# Shaping a minibinder against a bacterial protein-tyrosine-phosphatase

The starting design is a 64-residue minibinder that rests its first helix and the following loop on a loop-rich face of a bacterial protein-tyrosine-phosphatase.

Target sequence: MGKDLVGDCRVVDIHCHLLPDMDDGARSWEESLKMARIASESGINTVVATPHWIQGTVWEPNPDVVRKKVSELNELLCKNCIPLSVFPGMEIGISENVVELVSSGRVLTLAEGRYVLVEVPFFSLPVGIEEVVYRLVDRGFFPILAHPERSRDIQKNPKRICDLVDNGALIQITAGSLCGCFGGKAKKCALELIELDAVHIVASDAHSSDKRPPLLSKAMDIVKRIKGIEYTNRLLLNASRCLG

Starting design: METPEERRERRKRLLRQARNALLHIANRAEDQIQGGDDERAEPNLKQLRRLLESVIEIVEEARR

Predicted structure:
């Protein structure tokens, strides 16, 4: 992957659940370090840590806790000679008040910039998702919709994503979907979204060191074979822009 | 003392909250099952069952 890319292009994974004891991702600092080493050895330079923030559940972490754990992880990475940088962020469960949550600082943007990672539900798109996208854009944010290829509504009608993109949404598909790890429907939908020119970012959405590791390389090789190196480099550039 | 209308509105709120919780927990379990992590999904599936039982109790009490 890195050999075919522009030399200054960073390999950034914007969607990774590698902080310990935050959600259904990493279970311990030991697992966090294993995930980080896997990411680094496979060519990833930078990760945005995106624990879940879901209104009304036990997963409503304080931003300061996320920042502190990111700082602690970076210190551990340095001590263990793992050449990876980690930035704070969140994967925010979609709700009608996401704009207020972001504006008030109750939730984190990616790398404390203007990009907002919003989780698309797997069973159906919520009524009003277009309004959420519009309001975020109107406030000067860049909404990134996570893994819509895994949504049954999008799988049934991938063209629905084009209306959201036209309204300013960026689309992140999961590397594992391209590789078939989430089933044939997700893989087919991911490829259809690429064909529609609707995909902006590929990210791991990693949750563990064993079953869902932070890997991008196989997915990016698939993209390169289908769309060529210029398109692939644009996906990498888009991900690096989320850092500021 | 809660009026009949106040009781009806409280039950509507509780059912809406339970629906939202059920959807979020189901979404977590689906993600984990799709990703091959059935062990991480198991607590969410148990919680789904408990929440569904609570919804049934709310509806049954409304019939009294």
């Amino acid at each position: 992957m890195g050999k075919d890319l522009v030399g200054d292009c960073r390999v950034v994974d914007i969607h990774c659940h590698l902080l310990p004891d935050m959600d259904d991702g990493a279970r311990s600092w030991e697992e966090s370090l294993k995930m980080a080493r896997i990411a680094s050895e496979s060519g990833i330079n930078t990760v945005v840590a995106t624990p879940h923030w879901i209104q009304g559940t036990v997963w409503e972490p304080n931003p300061d806790v996320v920042r502190k754990k990111v700082s602690e992880l970076n210190e551990l990475l340095c001590k263990n000679c793992i050449p990876l940088s980690v930035f704070p962020g969140m994967e925010i469960g979609i709700s009608e008040n996401v704009v207020e949550l972001v504006s008030s600082g109750r939730v984190l943007t990616l790398a404390e910039g203007r990009y907002v990672l919003v989780e698309v539900p797997f069973f159906s798109l919520p009524v009003g998702i277009e309004e959420v996208v519009y309001r975020l854009v109107d406030r000067g944010f860049f909404p990134i919709l996570a893994h819509p290829e895994r949504s049954r509504d999008i799988q049934k009608n991938p063209k629905r994503i084009c209306d959201l993109v036209d309204n300013g949404a960026l689309i992140q598909i999961t590397a594992g979907s391209l590789c078939g790890c989430f089933g044939g429907k997700a893989k087919k939908c991911a490829l259809e979204l690429i064909e529609l020119d609707a995909v902006h970012i590929v990210a791991s959405d990693a949750h563990s060191s064993d079953k869902r590791p932070p890997l991008l390389s196989k997915a990016m090789d698939i993209v390169k074979r289908i769309k060529g190196i210029e398109y692939t480099n644009r996906l990498l550039l888009n991900a690096s822009r989320c850092l500021g | 003392m809660e009026t009949p209308e106040e009781r009806r509105e409280r039950r509507k709120r509780l059912l809406r909250q339970a629906r939202n919780a059920l959807l979020h927990i189901a979404n977590r379990a689906e993600d984990q099952i799709q990703g091959g992590d059935d062990e991480r999904a198991e607590p969410n599936l148990k919680q789904l069952r408990r929440l569904l039982e609570s919804v049934i109790e709310i509806v049954e009490e409304a019939r009294r």

Binder H24 and R28 lie against target I54, while binder N27 hydrogen-bonds to the backbone of target F122. Farther along the helix, binder D31 forms salt bridges with target R150 and R212.

All structures and changes in binding described here are computed, with nothing measured. Each step is compared with the best design so far, called the reference. Residues belong to the binder unless marked as the target's.

## 1. N27P and R40L

What do N27P and R40L do, given that N27 bonds to target F122 and R40 pairs with target E31?

Predicted affinity decreases, and the starting design remains the reference. The variant cannot be placed reliably on the target, so its contacts are unknown. Proline may disrupt the helix, though its effect cannot be separated from that of R40L.

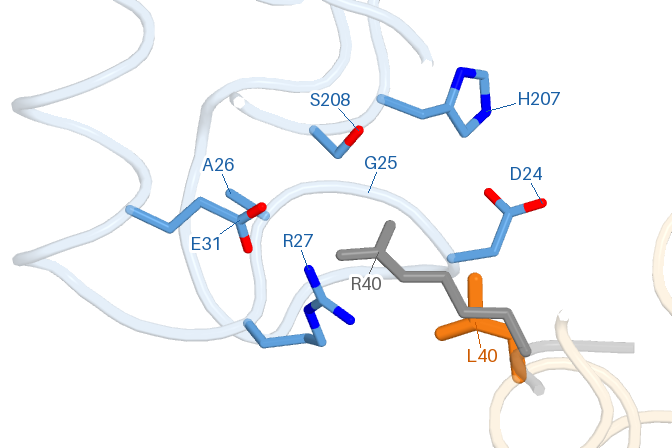
R40L near target D24, R27 and E31, with the old side chain gray, the new one orange and target residues blue. Throughout, dashed lines are the polar contacts of just the one model drawn; the text follows the consensus of the predictions, so the two can differ.

## 2. G35F

G35 only grazes target F182, K211 and R212. How does G35F fare?

Predicted affinity increases greatly, and this design becomes the reference. F35 packs against all three residues, and its backbone hydrogen-bonds to target K211. The ring probably fills space that glycine leaves empty, between an aromatic neighbor and two long side chains. Elsewhere, R16 gains a salt bridge with target E96.

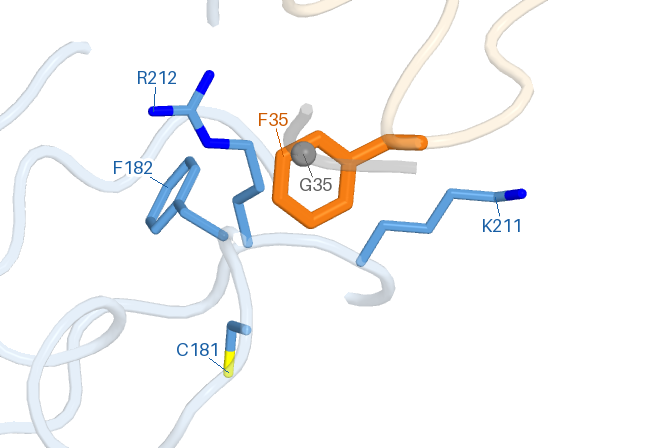
G35F beside target C181, F182, K211 and R212.

## 3. H24F and N27D

H24 touches target I54, G93, V120 and P121 and bonds to target I94, while N27 bonds to target E119, V120 and F122. What follows from H24F with N27D?

The result is a better predicted binder, and both substitutions are carried forward. F24 gives up the hydrogen bond but extends its packing to target E119. Of the three bonds at position 27, aspartate keeps the one to the target F122 backbone. Phenylalanine may suit its largely nonpolar patch, but neither substitution is tested alone.

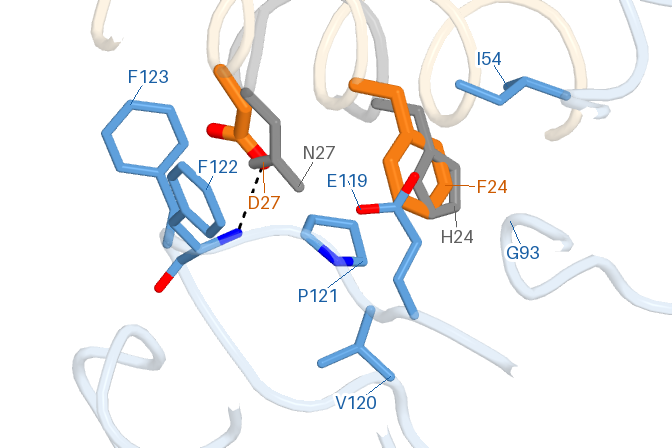
H24F and N27D with target I54, G93 and E119 through F123.

## 4. Q17Y and E39W

Q17 brushes target Q55, and E39 forms a salt bridge with target R27. What comes of Q17Y and E39W?

Predicted affinity is about the same, so the reference stands. Y17 rests on target Q55, and W39 on target R27 and E31. The added packing may merely offset the lost salt bridge and the contacts that A21 and I25 give up.

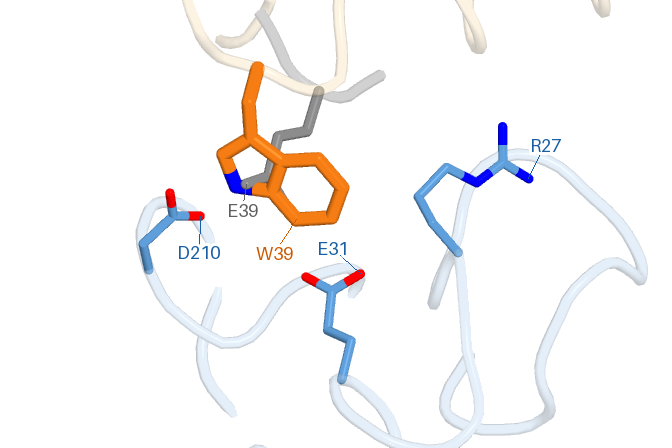
E39W near target R27, E31 and D210, with the old binder laid onto the new pose.

## 5. A26V and F35H

A26 scarcely reaches target F123, while F35 sits among target C181, F182, K211 and R212. How does the design respond to A26V and F35H?

It becomes a poorer predicted binder, and neither substitution is kept. V26 finds no lasting contact, and H35 retains only target F182 and R212. The smaller, more polar ring probably fills this site less well.

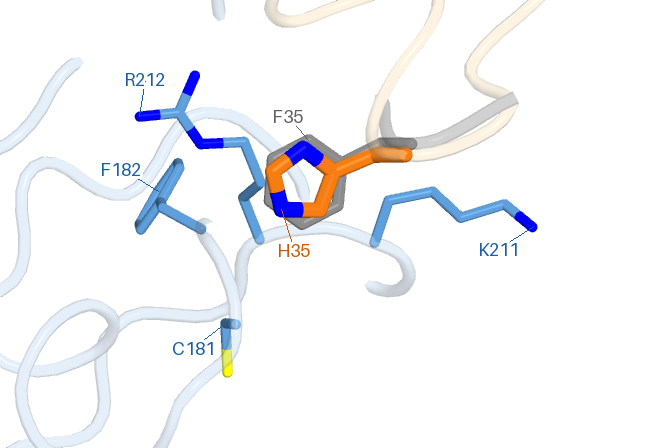
F35H among target C181, F182, K211 and R212.

## 6. F24S and E30Q

F24 covers target I54, G93 and E119 through P121, whereas E30 skims target F122 and F123. What is the effect of F24S and E30Q?

Predicted affinity decreases sharply, leaving the reference in place. S24 reaches only target I54, and Q30 stays peripheral. Losing the ring's broad packing is the likelier cause.

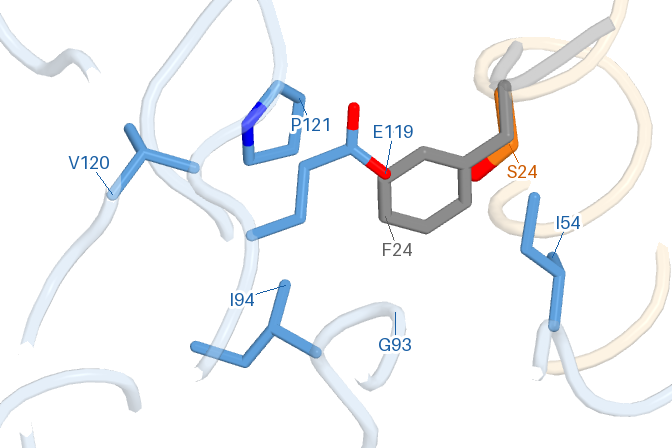
F24S beside target I54, G93, V120 and P121.

## 7. F24H and F35S

F24 occupies the patch around target I54, and F35 the one around target F182. What happens with F24H and F35S?

This is a far poorer predicted binder and is set aside. H24 recovers its bond to the target I94 backbone but packs less widely, and S35 holds only target R212. New hydrogen bonds apparently cannot replace the packing of the two phenyl rings.

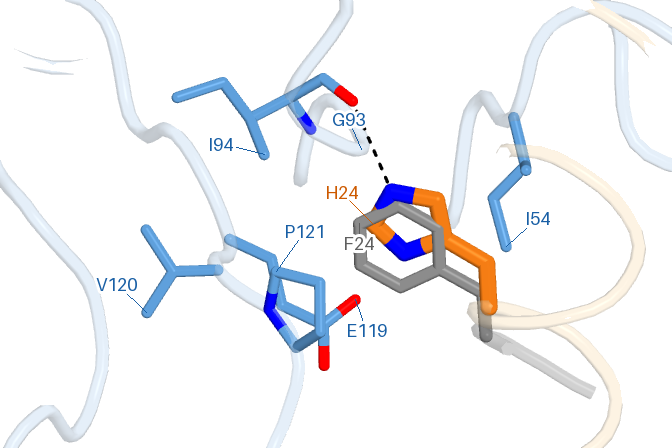
F24H near target I54, G93, I94 and P121.

## 8. L23Y and I25V

L23 leans on target P121, and I25 on target T57 and W59. Where do L23Y and I25V lead?

Predicted affinity decreases, and the reference stays. Y23 gains no new partner, while the shorter V25 loses target W59 and hardly reaches target T57. Either thinner packing or tyrosine's polar bulk could be responsible.

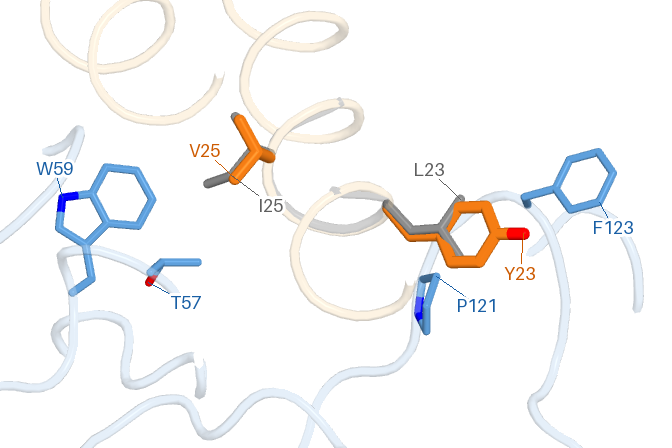
L23Y and I25V with target T57, W59, P121 and F123.

## 9. F35M and L51K

F35 contacts target C181, F182, K211 and R212, and L51, on the second helix, just reaches target G56. How do F35M and L51K compare?

They give a poorer predicted binder and are dropped. K51 bonds to the target G56 backbone, but M35 loses target C181 and K211. A flexible hydrophobic chain may be an incomplete substitute for a flat ring.

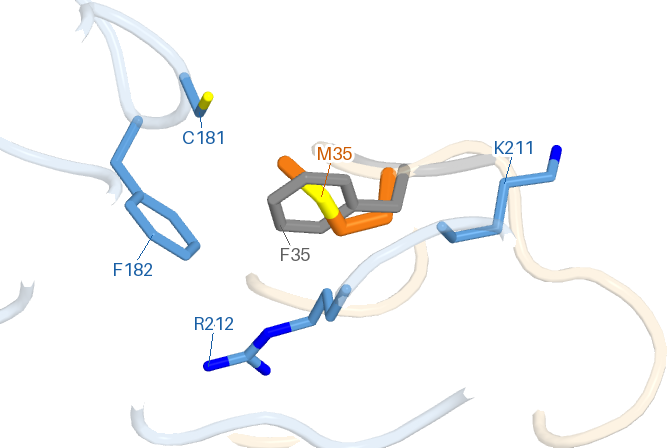
F35M beside target C181, F182, K211 and R212.

## 10. I25V and R40M

I25 touches target T57 and W59, while R40 bonds to the backbone of target D24 and G25, close to the positive target R27. What do I25V and R40M bring?

Predicted affinity hardly moves, and the reference is retained. V25 again loses packing, while M40 lies against target D24, R27 and W59. Relief of charge repulsion and new packing may balance the lost contacts.

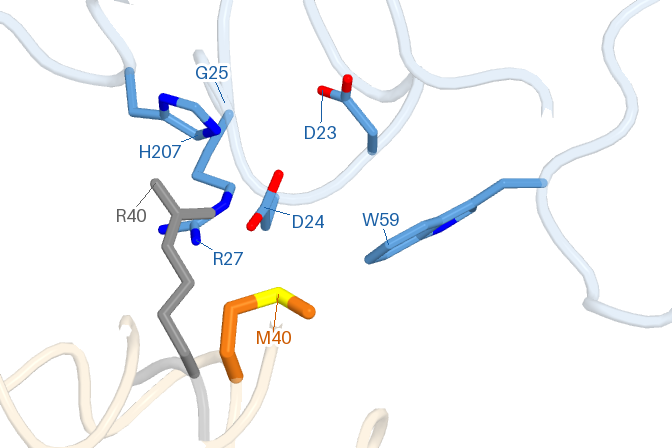
R40M near target D24, G25, R27 and W59.

## 11. A26L and R50T

A26 lies at the edge of target F123, and R50 bonds to the target G56 backbone and touches target V58. What results from A26L and R50T?

Predicted affinity decreases, so neither is adopted. Neither new side chain keeps a stable contact with the target. Threonine is probably too short to reach the loop, and extra bulk at position 26 again finds no partner.

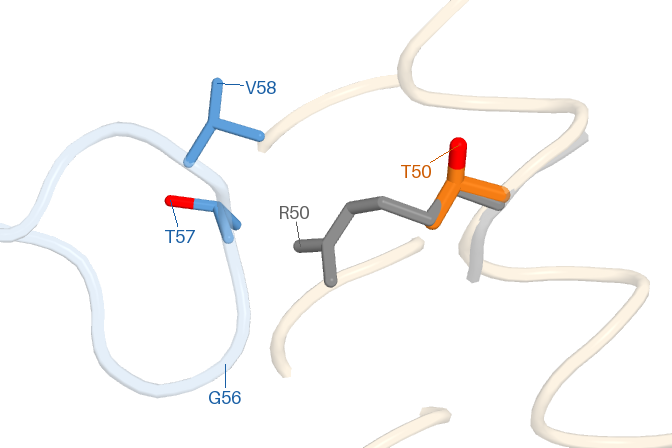
R50T beside target G56, T57 and V58.

## 12. D27V and D31Y

D27 bonds to the target F122 backbone, and D31 pairs with target R150 and R212. How do D27V and D31Y affect the design?

A large decrease in predicted affinity leaves the reference unchanged. V27 touches target F122 without the hydrogen bond, and Y31 trades both salt bridges for packing against target R150 and F182. The two arginines likely favor a negative partner, though both losses may contribute.

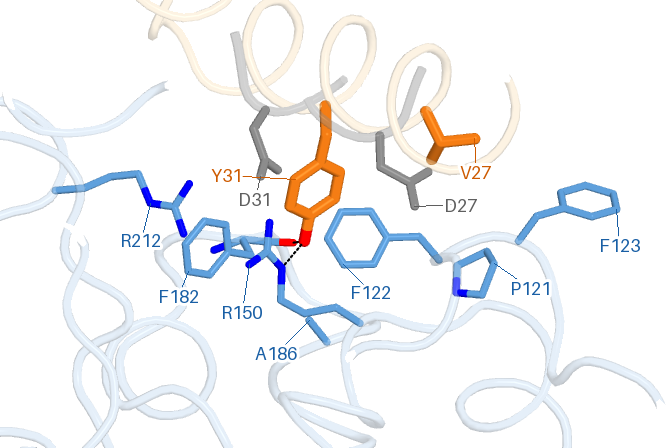
D31Y and D27V with target F122, R150, F182 and R212.

## 13. R16K and D27I

R16 pairs with target E96, and D27 holds the target F122 backbone. What about R16K with D27I?

The variant is a poorer predicted binder and is not kept. K16 preserves the salt bridge, while I27 touches target P121 and F122 but lacks the hydrogen bond. As with valine, this suggests that position 27 benefits from a polar group.

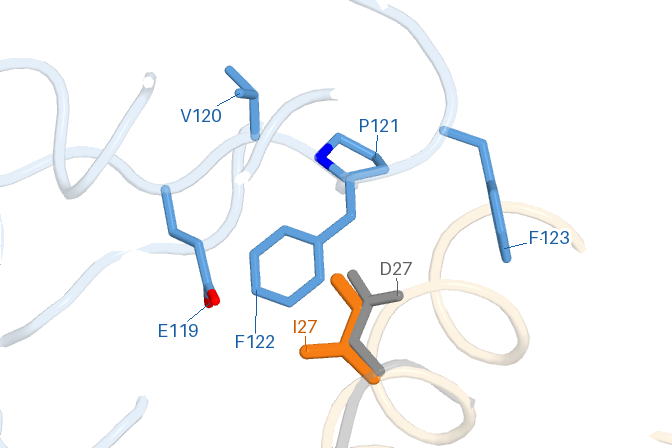
D27I near target P121, F122 and F123.

## 14. Q17V and R40H

Q17 lightly touches target Q55, and R40 bonds to target D24 and G25 beside target R27. What changes with Q17V and R40H?

Predicted affinity increases, making this the new reference. V17 packs against target Q55, and H40 against target R27 without arginine's like charge. The binder shifts, and Q47 gains a bond to the target D23 backbone. Reduced repulsion, closer packing or the shift itself could each contribute.

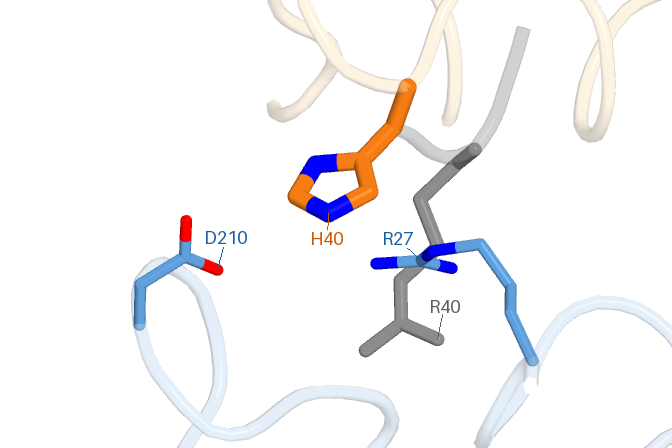
R40H near target R27 and D210, with the old binder laid onto the new pose.

## 15. R28Q and I58Y

R28 forms a salt bridge with target D24 and lies on target H52 and W59, while I58 touches target G56. How do R28Q and I58Y turn out?

Predicted affinity decreases, and the reference holds. Q28 keeps only target W59, Y58 still meets target G56, and F35 loses its packing against target R212. The contacts do not settle which substitution is responsible.

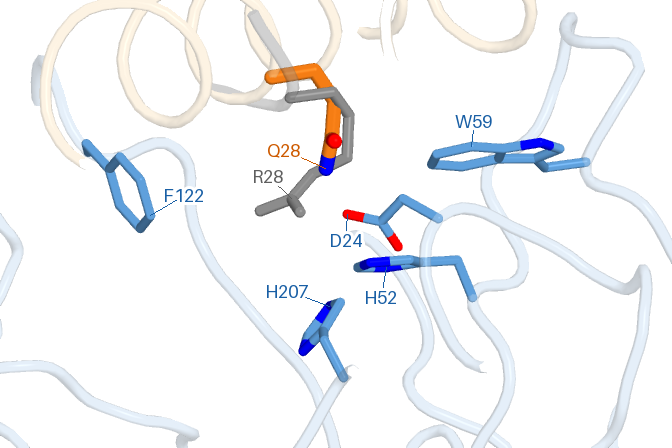
R28Q beside target D24, H52 and W59.

## 16. N20I and R28T

N20 bonds to the target I94 backbone, and R28 engages target D24, H52 and W59. What is the outcome of N20I and R28T?

Predicted affinity is essentially unchanged, and the reference stays. Both new side chains make only glancing contacts, while F24 gains packing against target I94. The R28 salt bridge thus seems dispensable here, perhaps because arginine also brings repulsion from target R212.

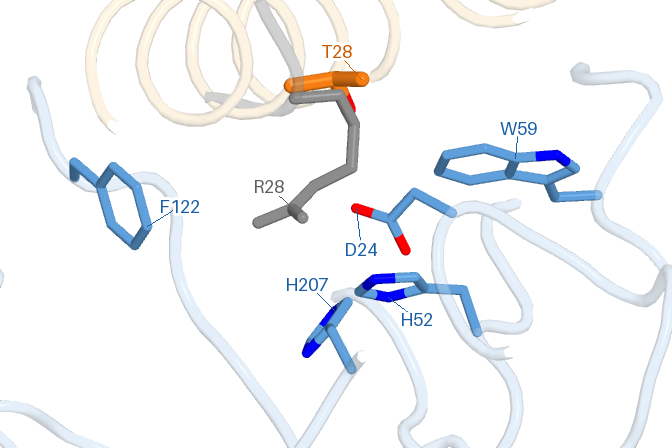
R28T beside target D24, H52 and W59.

## 17. Q47L and R50V

Q47 hydrogen-bonds to target W59 and the target D23 backbone, and R50 rests on target V58. What do Q47L and R50V do?

Together they make a poorer predicted binder, and neither is kept. L47 packs against target T57 and W59, and V50 still touches target V58. Losing glutamine's hydrogen bonds is a plausible cause, although shortening residue 50 may also matter.

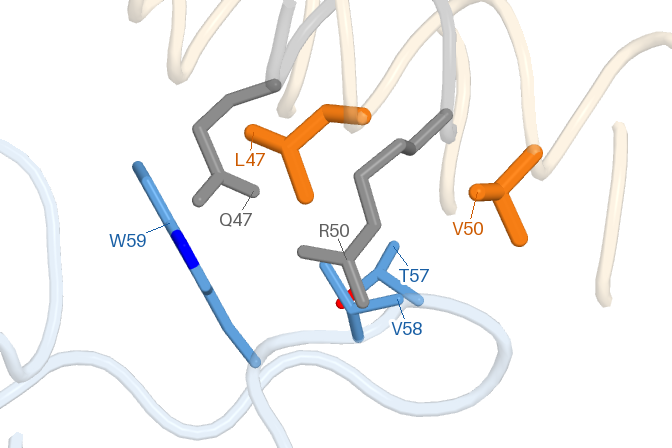
Q47L and R50V near target T57, V58 and W59, with the old binder laid onto the new pose.

## What this target wants

The best design comes from step 14. It carries Q17V, H24F, N27D, G35F and R40H and is a far better predicted binder than the start.

Final design: METPEERRERRKRLLRVARNALLFIADRAEDQIQFGDDEHAEPNLKQLRRLLESVIEIVEEARR

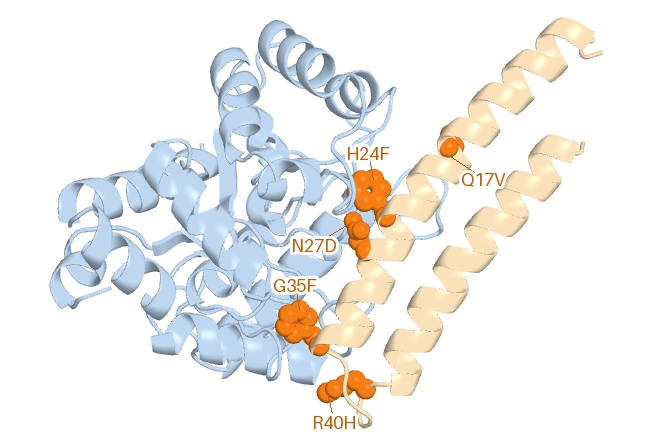
The final complex, with the target pale blue, the binder pale orange and side chains that differ from the start as orange spheres.

The predictions favor two phenylalanines on the first helix: F35 against target F182 and R212, and F24 in the patch around target I54 and P121. Only F35 is tested alone, so the other preferences are inferred from paired substitutions. Between the rings, the favored pattern is a hydrogen-bonding side chain at 27 for the target F122 backbone and an acidic one at 31 for target R150 and R212.

Around this core, the predictions favor V17 together with H40, a polar Q47 reaching target D23 and W59, and a long R50 beside target V58. They disfavor smaller or more polar residues at 24 and 35, proline or branched hydrophobic residues at 27, and loss of the charge at 31. Added bulk at 26 shows no predicted benefit.